Mutating a minibinder against a Bacillota 8-oxo-dGTP diphosphatase

Target, 8-oxo-dGTP diphosphatase from Bacillota: MIKVVAAVIRRGQKILICRRPEGKNLAGYWEFAGGKVEEGESKRQALVRECREELGITLSVGAEIFRAVHDYPQYSVDISFFDCTICEGQPVAKEHSRIEWVGADELKDYQFCPADGDLIEILSRGQSGI

Starting binder: SEYEAAERRIEELLEAGKYQEAFLLAQKAMIKYGQEKDKEAVKRIREVASRVIEKYIDANGSAPKEYNLDEIYEEAMNQ

A model of the two together, with the target as the first chain:
Amino acid sequence: MIKVVAAVIRRGQKILICRRPEGKNLAGYWEFAGGKVEEGESKRQALVRECREELGITLSVGAEIFRAVHDYPQYSVDISFFDCTICEGQPVAKEHSRIEWVGADELKDYQFCPADGDLIEILSRGQSGI
Amino acid sequence: SEYEAAERRIEELLEAGKYQEAFLLAQKAMIKYGQEKDKEAVKRIREVASRVIEKYIDANGSAPKEYNLDEIYEEAMNQ
């Protein structure tokens, strides 16, 4: 079981989405920034570290808004999604091929990794923001 | 200099674990010195605020909610 965290980063009415780089599994699919939780760190600390590395920003991490377990042929992923805002920095695609700020109503126009499907449905209807 | 006293006070609040008071004082100081056109003071206070944020992250796991350091700094620098 691999523990992963991801950030639903909001600015105004927009959510930051990131496109997976070439040379990675599911290249070209869209995702939320994040990564594996390392030994000795909390989920919140992992998000702050990962988003500094990937986007050059310091996050304020809010509530966990969604969690899912996904089974793949070689491993299982336990992924937690957190509502976040930016405390410091402007996002730059340091590791992703592209980043975009999109409205919740635009999320369904993007091809997200299959694991994110339920979350995309929730965010598109506004239910995660309660 | 006058801003050095503000820096020391913010650091004292940090050492006492009074993060919200430290953030508020840093914001007020940046606004004040931005209005006075003292860009060096604004930059120095921003650096202290960044250290408070790092200590807050160490203690709490992430940056404080609703504290956008870049917006505060840019507003102060563009007075």

Every structure and binding outcome below was predicted by computation, and none was measured.

Candidate 1. The binder mutations A63V and L69V weakened predicted affinity relative to the starting design, the first baseline. They put branched valines in a loop and in helix 4. Neither design could be placed reliably on the target, so contacts offered no explanation.

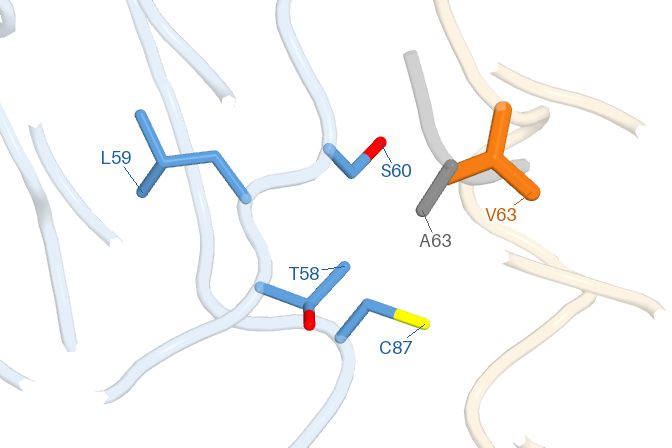
A63V near target T58, L59, S60 and C87, with the old side chain gray, the new one orange and target residues blue. Only one of the repeated predictions is pictured each time, with dashes for its possible hydrogen bonds; a bond that most other predictions lack is treated as absent in the text.

Candidate 2. For the S62T, N68A variant, predicted binding deteriorated. One loop position gained a methyl group and another lost its amide. The binding mode remained uncertain, and the starting design stayed the baseline.

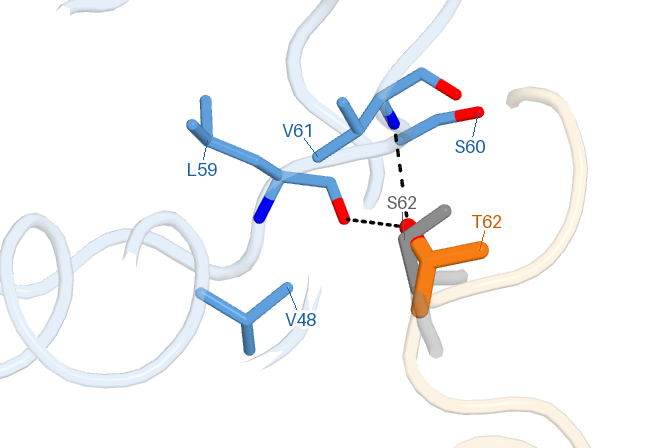
S62T with target V48, L59, S60 and V61.

Candidate 3. S62N with D70E: a better predicted binder, and the new baseline. A defined interface emerged. Loop residue N62 rested against target V61 and hydrogen-bonded to its backbone. In helix 4, E70 made a backbone-to-backbone hydrogen bond with target C87, lay along E88, G89 and Q90, and hydrogen-bonded to the G89 backbone and to Q90. Glutamate's extra reach may have helped, though neither mutation was tested alone.

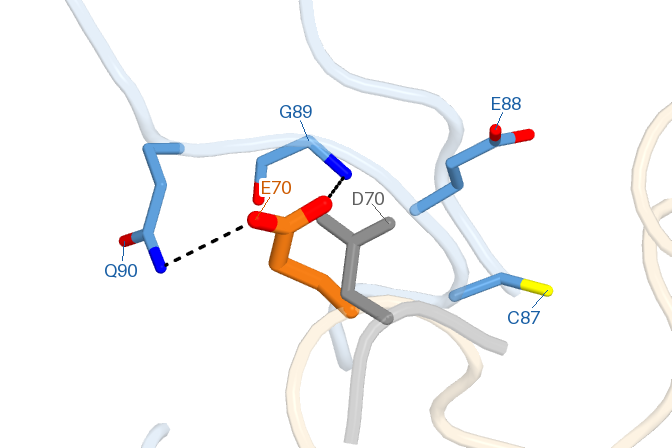
D70E with target C87, E88, G89 and Q90.

Candidate 4. Engineered into the baseline, R46I and I53S greatly loosened predicted binding. In helix 3, R46 had formed a salt bridge with target E88, and I53 had leaned on target C87. The variant had no dependable placement, plausibly because isoleucine cannot pair with a charge and serine offers little nonpolar surface.

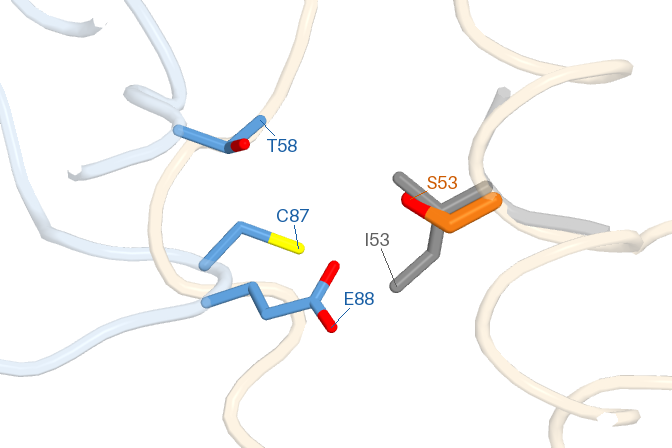
I53S overlaid on the earlier design's pose, with target T58, C87 and E88.

Candidate 5. S50T and Y67W sharply weakened predicted affinity. Binder S50, in helix 3, had hydrogen-bonded to target E88, while loop residue Y67 had only grazed target C87. Threonine retained a hydroxyl, yet the binding mode became uncertain. Added bulk at either position may have been responsible.

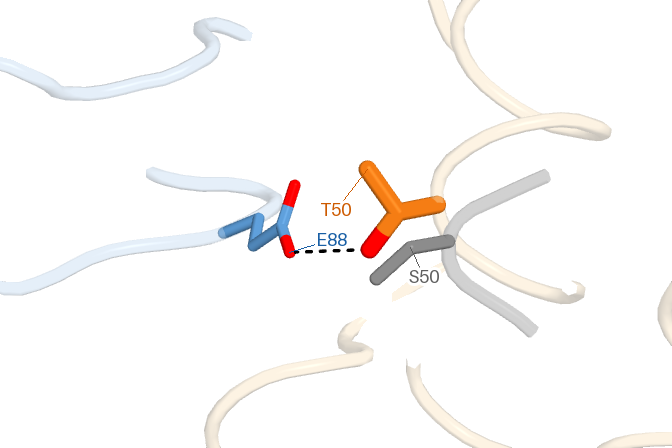
S50T with target E88.

Candidate 6. For the G61K, N68P, E70D variant, modeled binding deteriorated greatly, and the interface was no longer defined. Binder G61 had skimmed target R44, Q45 and V48, where lysine might crowd the surface or repel the arginine. Proline removed the side chain of N68, a residue that had hydrogen-bonded to the target I86 backbone, and aspartate shortened position 70. Their effects could not be separated.

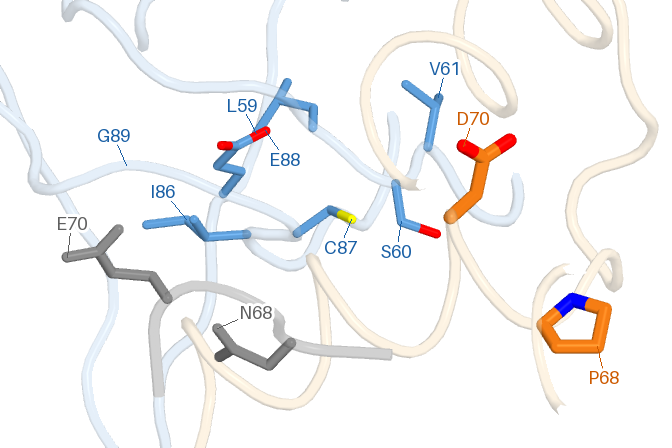
E70D and N68P overlaid on the earlier design's pose, with target L59, S60, V61, I86, C87, E88 and G89.

Candidate 7. E70Q with E74Q: a much worse predicted binder, with no trustworthy pose. Both mutations neutralized acids in helix 4. E74 had lacked a steady target contact, whereas E70 had engaged target C87 through Q90. Since glutamine is about as long as glutamate, the carboxylate at position 70 may have mattered as well as its reach.

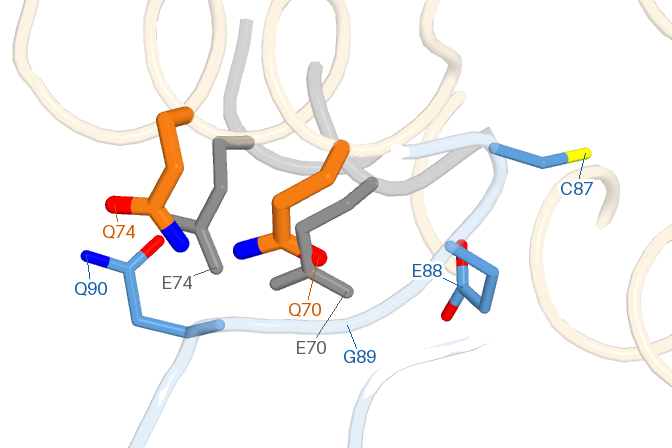
E70Q and E74Q with target C87, E88, G89 and Q90.

Candidate 8. Introduced into the baseline, R46Q, E70Q and E74L greatly loosened predicted binding and left the pose unresolved. Glutamine could not reproduce the salt bridge from binder R46 to target E88, and E70 again lost its charge. Leucine replaced an acid with no consistent target partner, making the other mutations likelier causes.

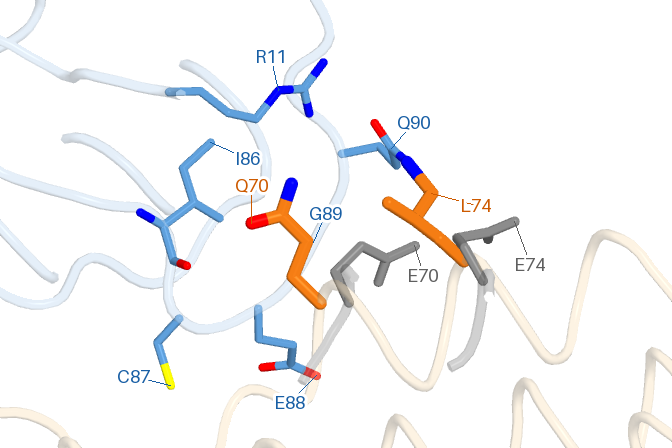
E70Q and E74L with target R11, I86, C87, E88, G89 and Q90.

Candidate 9. N62S, N68P and E70D weakened predicted affinity. Together they amounted to the starting sequence with a proline at position 68. The baseline's hydrogen bonds to target V61, I86 and the C87 to Q90 stretch gave way to an uncertain placement, so proline alone had not established an interface.

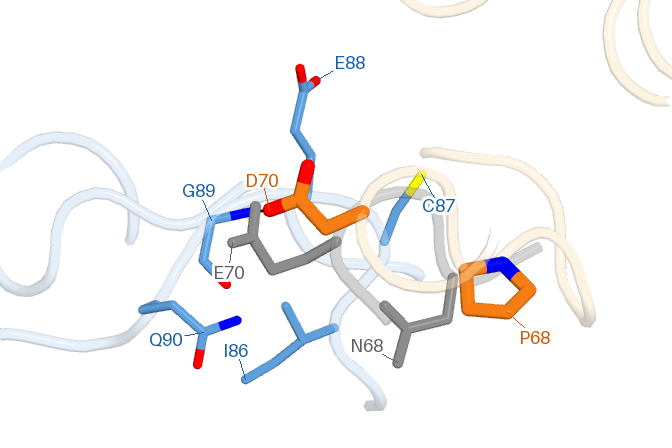
E70D and N68P with target I86, C87, E88, G89 and Q90.

Candidate 10. For the I53L, A63V, E74D variant, computed binding deteriorated and no reliable pose was found. Binder I53 had touched target C87, and A63 had nestled against target S60 and C87. A reshaped side chain at 53 or a larger one at 63 may have fitted poorly there. E74 had offered no steady contact to lose.

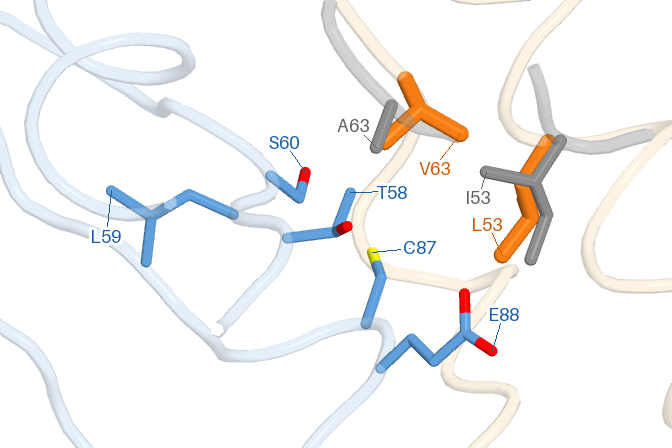
A63V and I53L with target T58, L59, S60, C87 and E88.

Candidate 11. I53V with N68P: a much better predicted binder, which became the baseline. The smaller V53 kept the contact with target C87. P68 gave up the hydrogen bond to the target I86 backbone and only brushed I86 and C87, but binder R46 gained packing against target E88, and L69 against C87. Valine may have allowed closer seating, or proline may have stiffened the loop. Proline's earlier losses had both come with aspartate at 70, suggesting that any benefit depended on context.

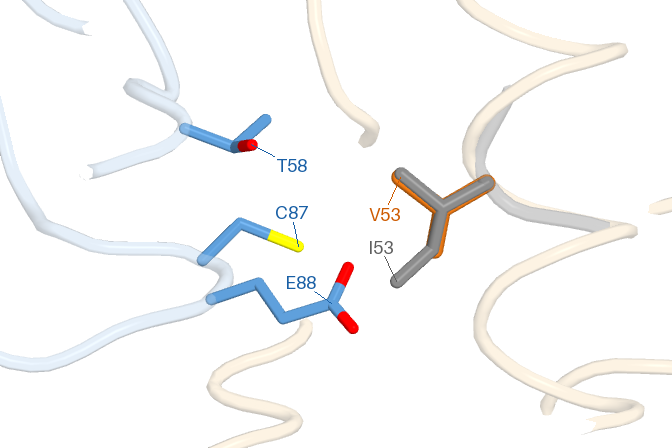
I53V with target T58, C87 and E88.

Candidate 12. Built into this baseline, E47K and N62S loosened predicted binding. Position 47, in helix 3, had no steady target contact with either side chain, and S62 preserved the hydrogen bond and packing of N62 at target V61. Binder A63 gained a backbone hydrogen bond with target L59, while R46 lost its packing against E88. These shifts did not clearly explain the decline.

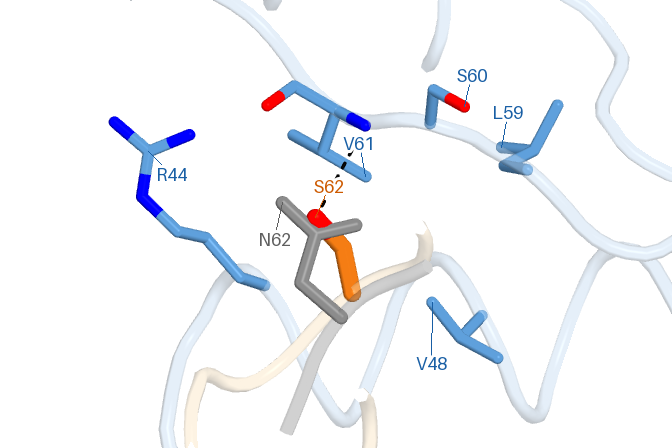
N62S with target R44, V48, L59, S60 and V61.

Candidate 13. I57S and Y67H sharply weakened predicted affinity, leaving the placement uncertain. Binder I57, in helix 3, had only lightly met target R52 and T58, as Y67 had C87. Such faint contacts hardly accounted for the loss. These large side chains may instead have supported the binder's own fold.

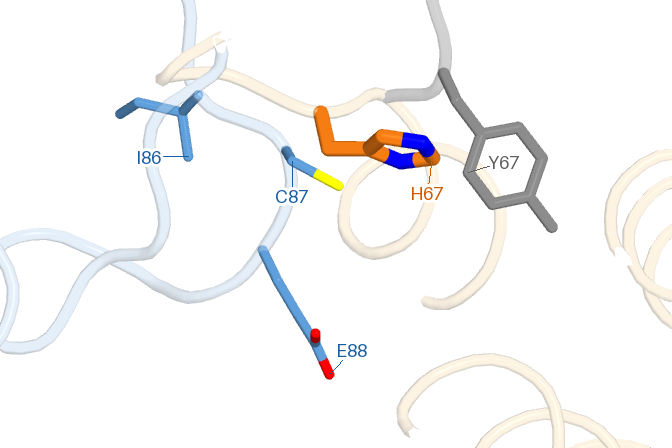
Y67H overlaid on the earlier design's pose, with target I86, C87 and E88.

Candidate 14. For the E54S, P64Q variant, predicted binding deteriorated greatly, with no settled pose. Serine removed the salt bridge from binder E54, in helix 3, to target R52. P64 had made a backbone hydrogen bond to target S60. Glutamine could in principle do the same, but proline's rigidity may have held the loop in position.

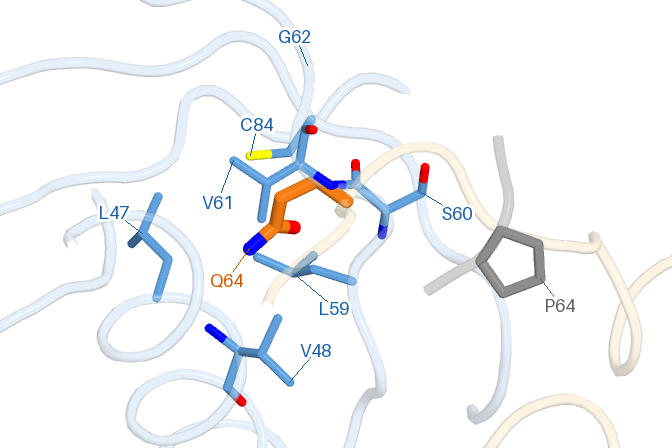
P64Q overlaid on the earlier design's pose, with target L47, V48, L59, S60, V61, G62 and C84.

Candidate 15. E47K, I57V and K65L: a better predicted binder, carried forward as the baseline. Loop residue L65 settled against target S60, which lysine had only grazed, perhaps because leucine offers a more compact nonpolar surface. V57 lightly touched target V48, R52 and T58, and K47 still had no steady partner. The backbone bond between binder A63 and target L59 reappeared. The salt bridge from E54 to target R52 was lost, so it was evidently dispensable here. No mutation could be credited individually.

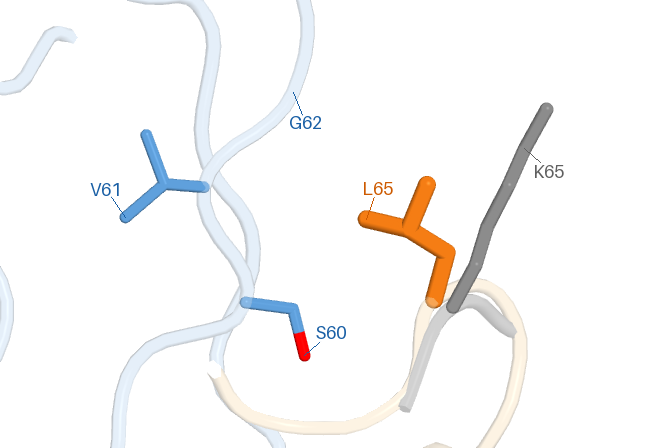
K65L with target S60, V61 and G62.

Candidate 16. Engineered into the baseline, V57G and L69T greatly loosened predicted binding, and the pose became unreliable. Binder L69 had lain against target C87 and E88 and shared a backbone hydrogen bond with C87. Threonine offered less nonpolar surface, while glycine may have destabilized helix 3.

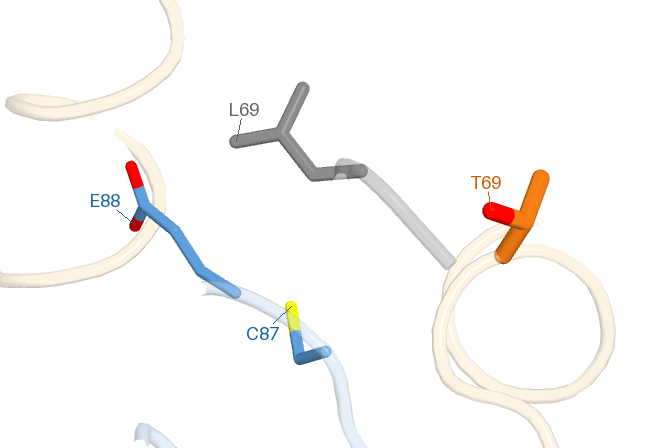
L69T overlaid on the earlier design's pose, with target C87 and E88.

Candidate 15 was the best design overall, with a confidently modeled interface and far better predicted binding than the start. It carried E47K, I53V, I57V, S62N, K65L, N68P and D70E.

Final binder: SEYEAAERRIEELLEAGKYQEAFLLAQKAMIKYGQEKDKEAVKRIRKVASRVVEKYVDANGNAPLEYPLEEIYEEAMNQ

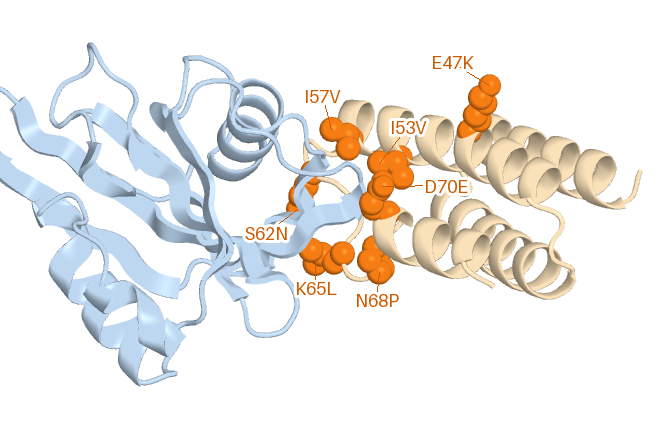
The final complex, with the target pale blue, the binder pale orange and side chains that differ from the start as orange spheres.

The predictions favored a binder that gripped two target stretches, L59 to V61 and C87 to Q90. Along the first, they favored N62 hydrogen-bonding to V61, a small A63 and a rigid P64 making backbone bonds to L59 and S60, and leucine at 65 covering S60. Along the second, they favored nonpolar V53 and L69 around C87, with a positive R46 and the small hydroxyl-bearing S50 meeting E88. Binder L69 and E70 both made backbone bonds with C87, while E70 also bonded to G89 and E74 reached Q90. Proline at 68 was favored alongside V53 and E70.

The predictions disfavored designs that shortened or neutralized E70, removed the charge of R46, enlarged positions 50 or 63, replaced G61, P64 or Y67, or put serine, threonine or glycine in place of the nonpolar residues at 53, 57 and 69. Because mutations always came in groups, each of these preferences remained an inference.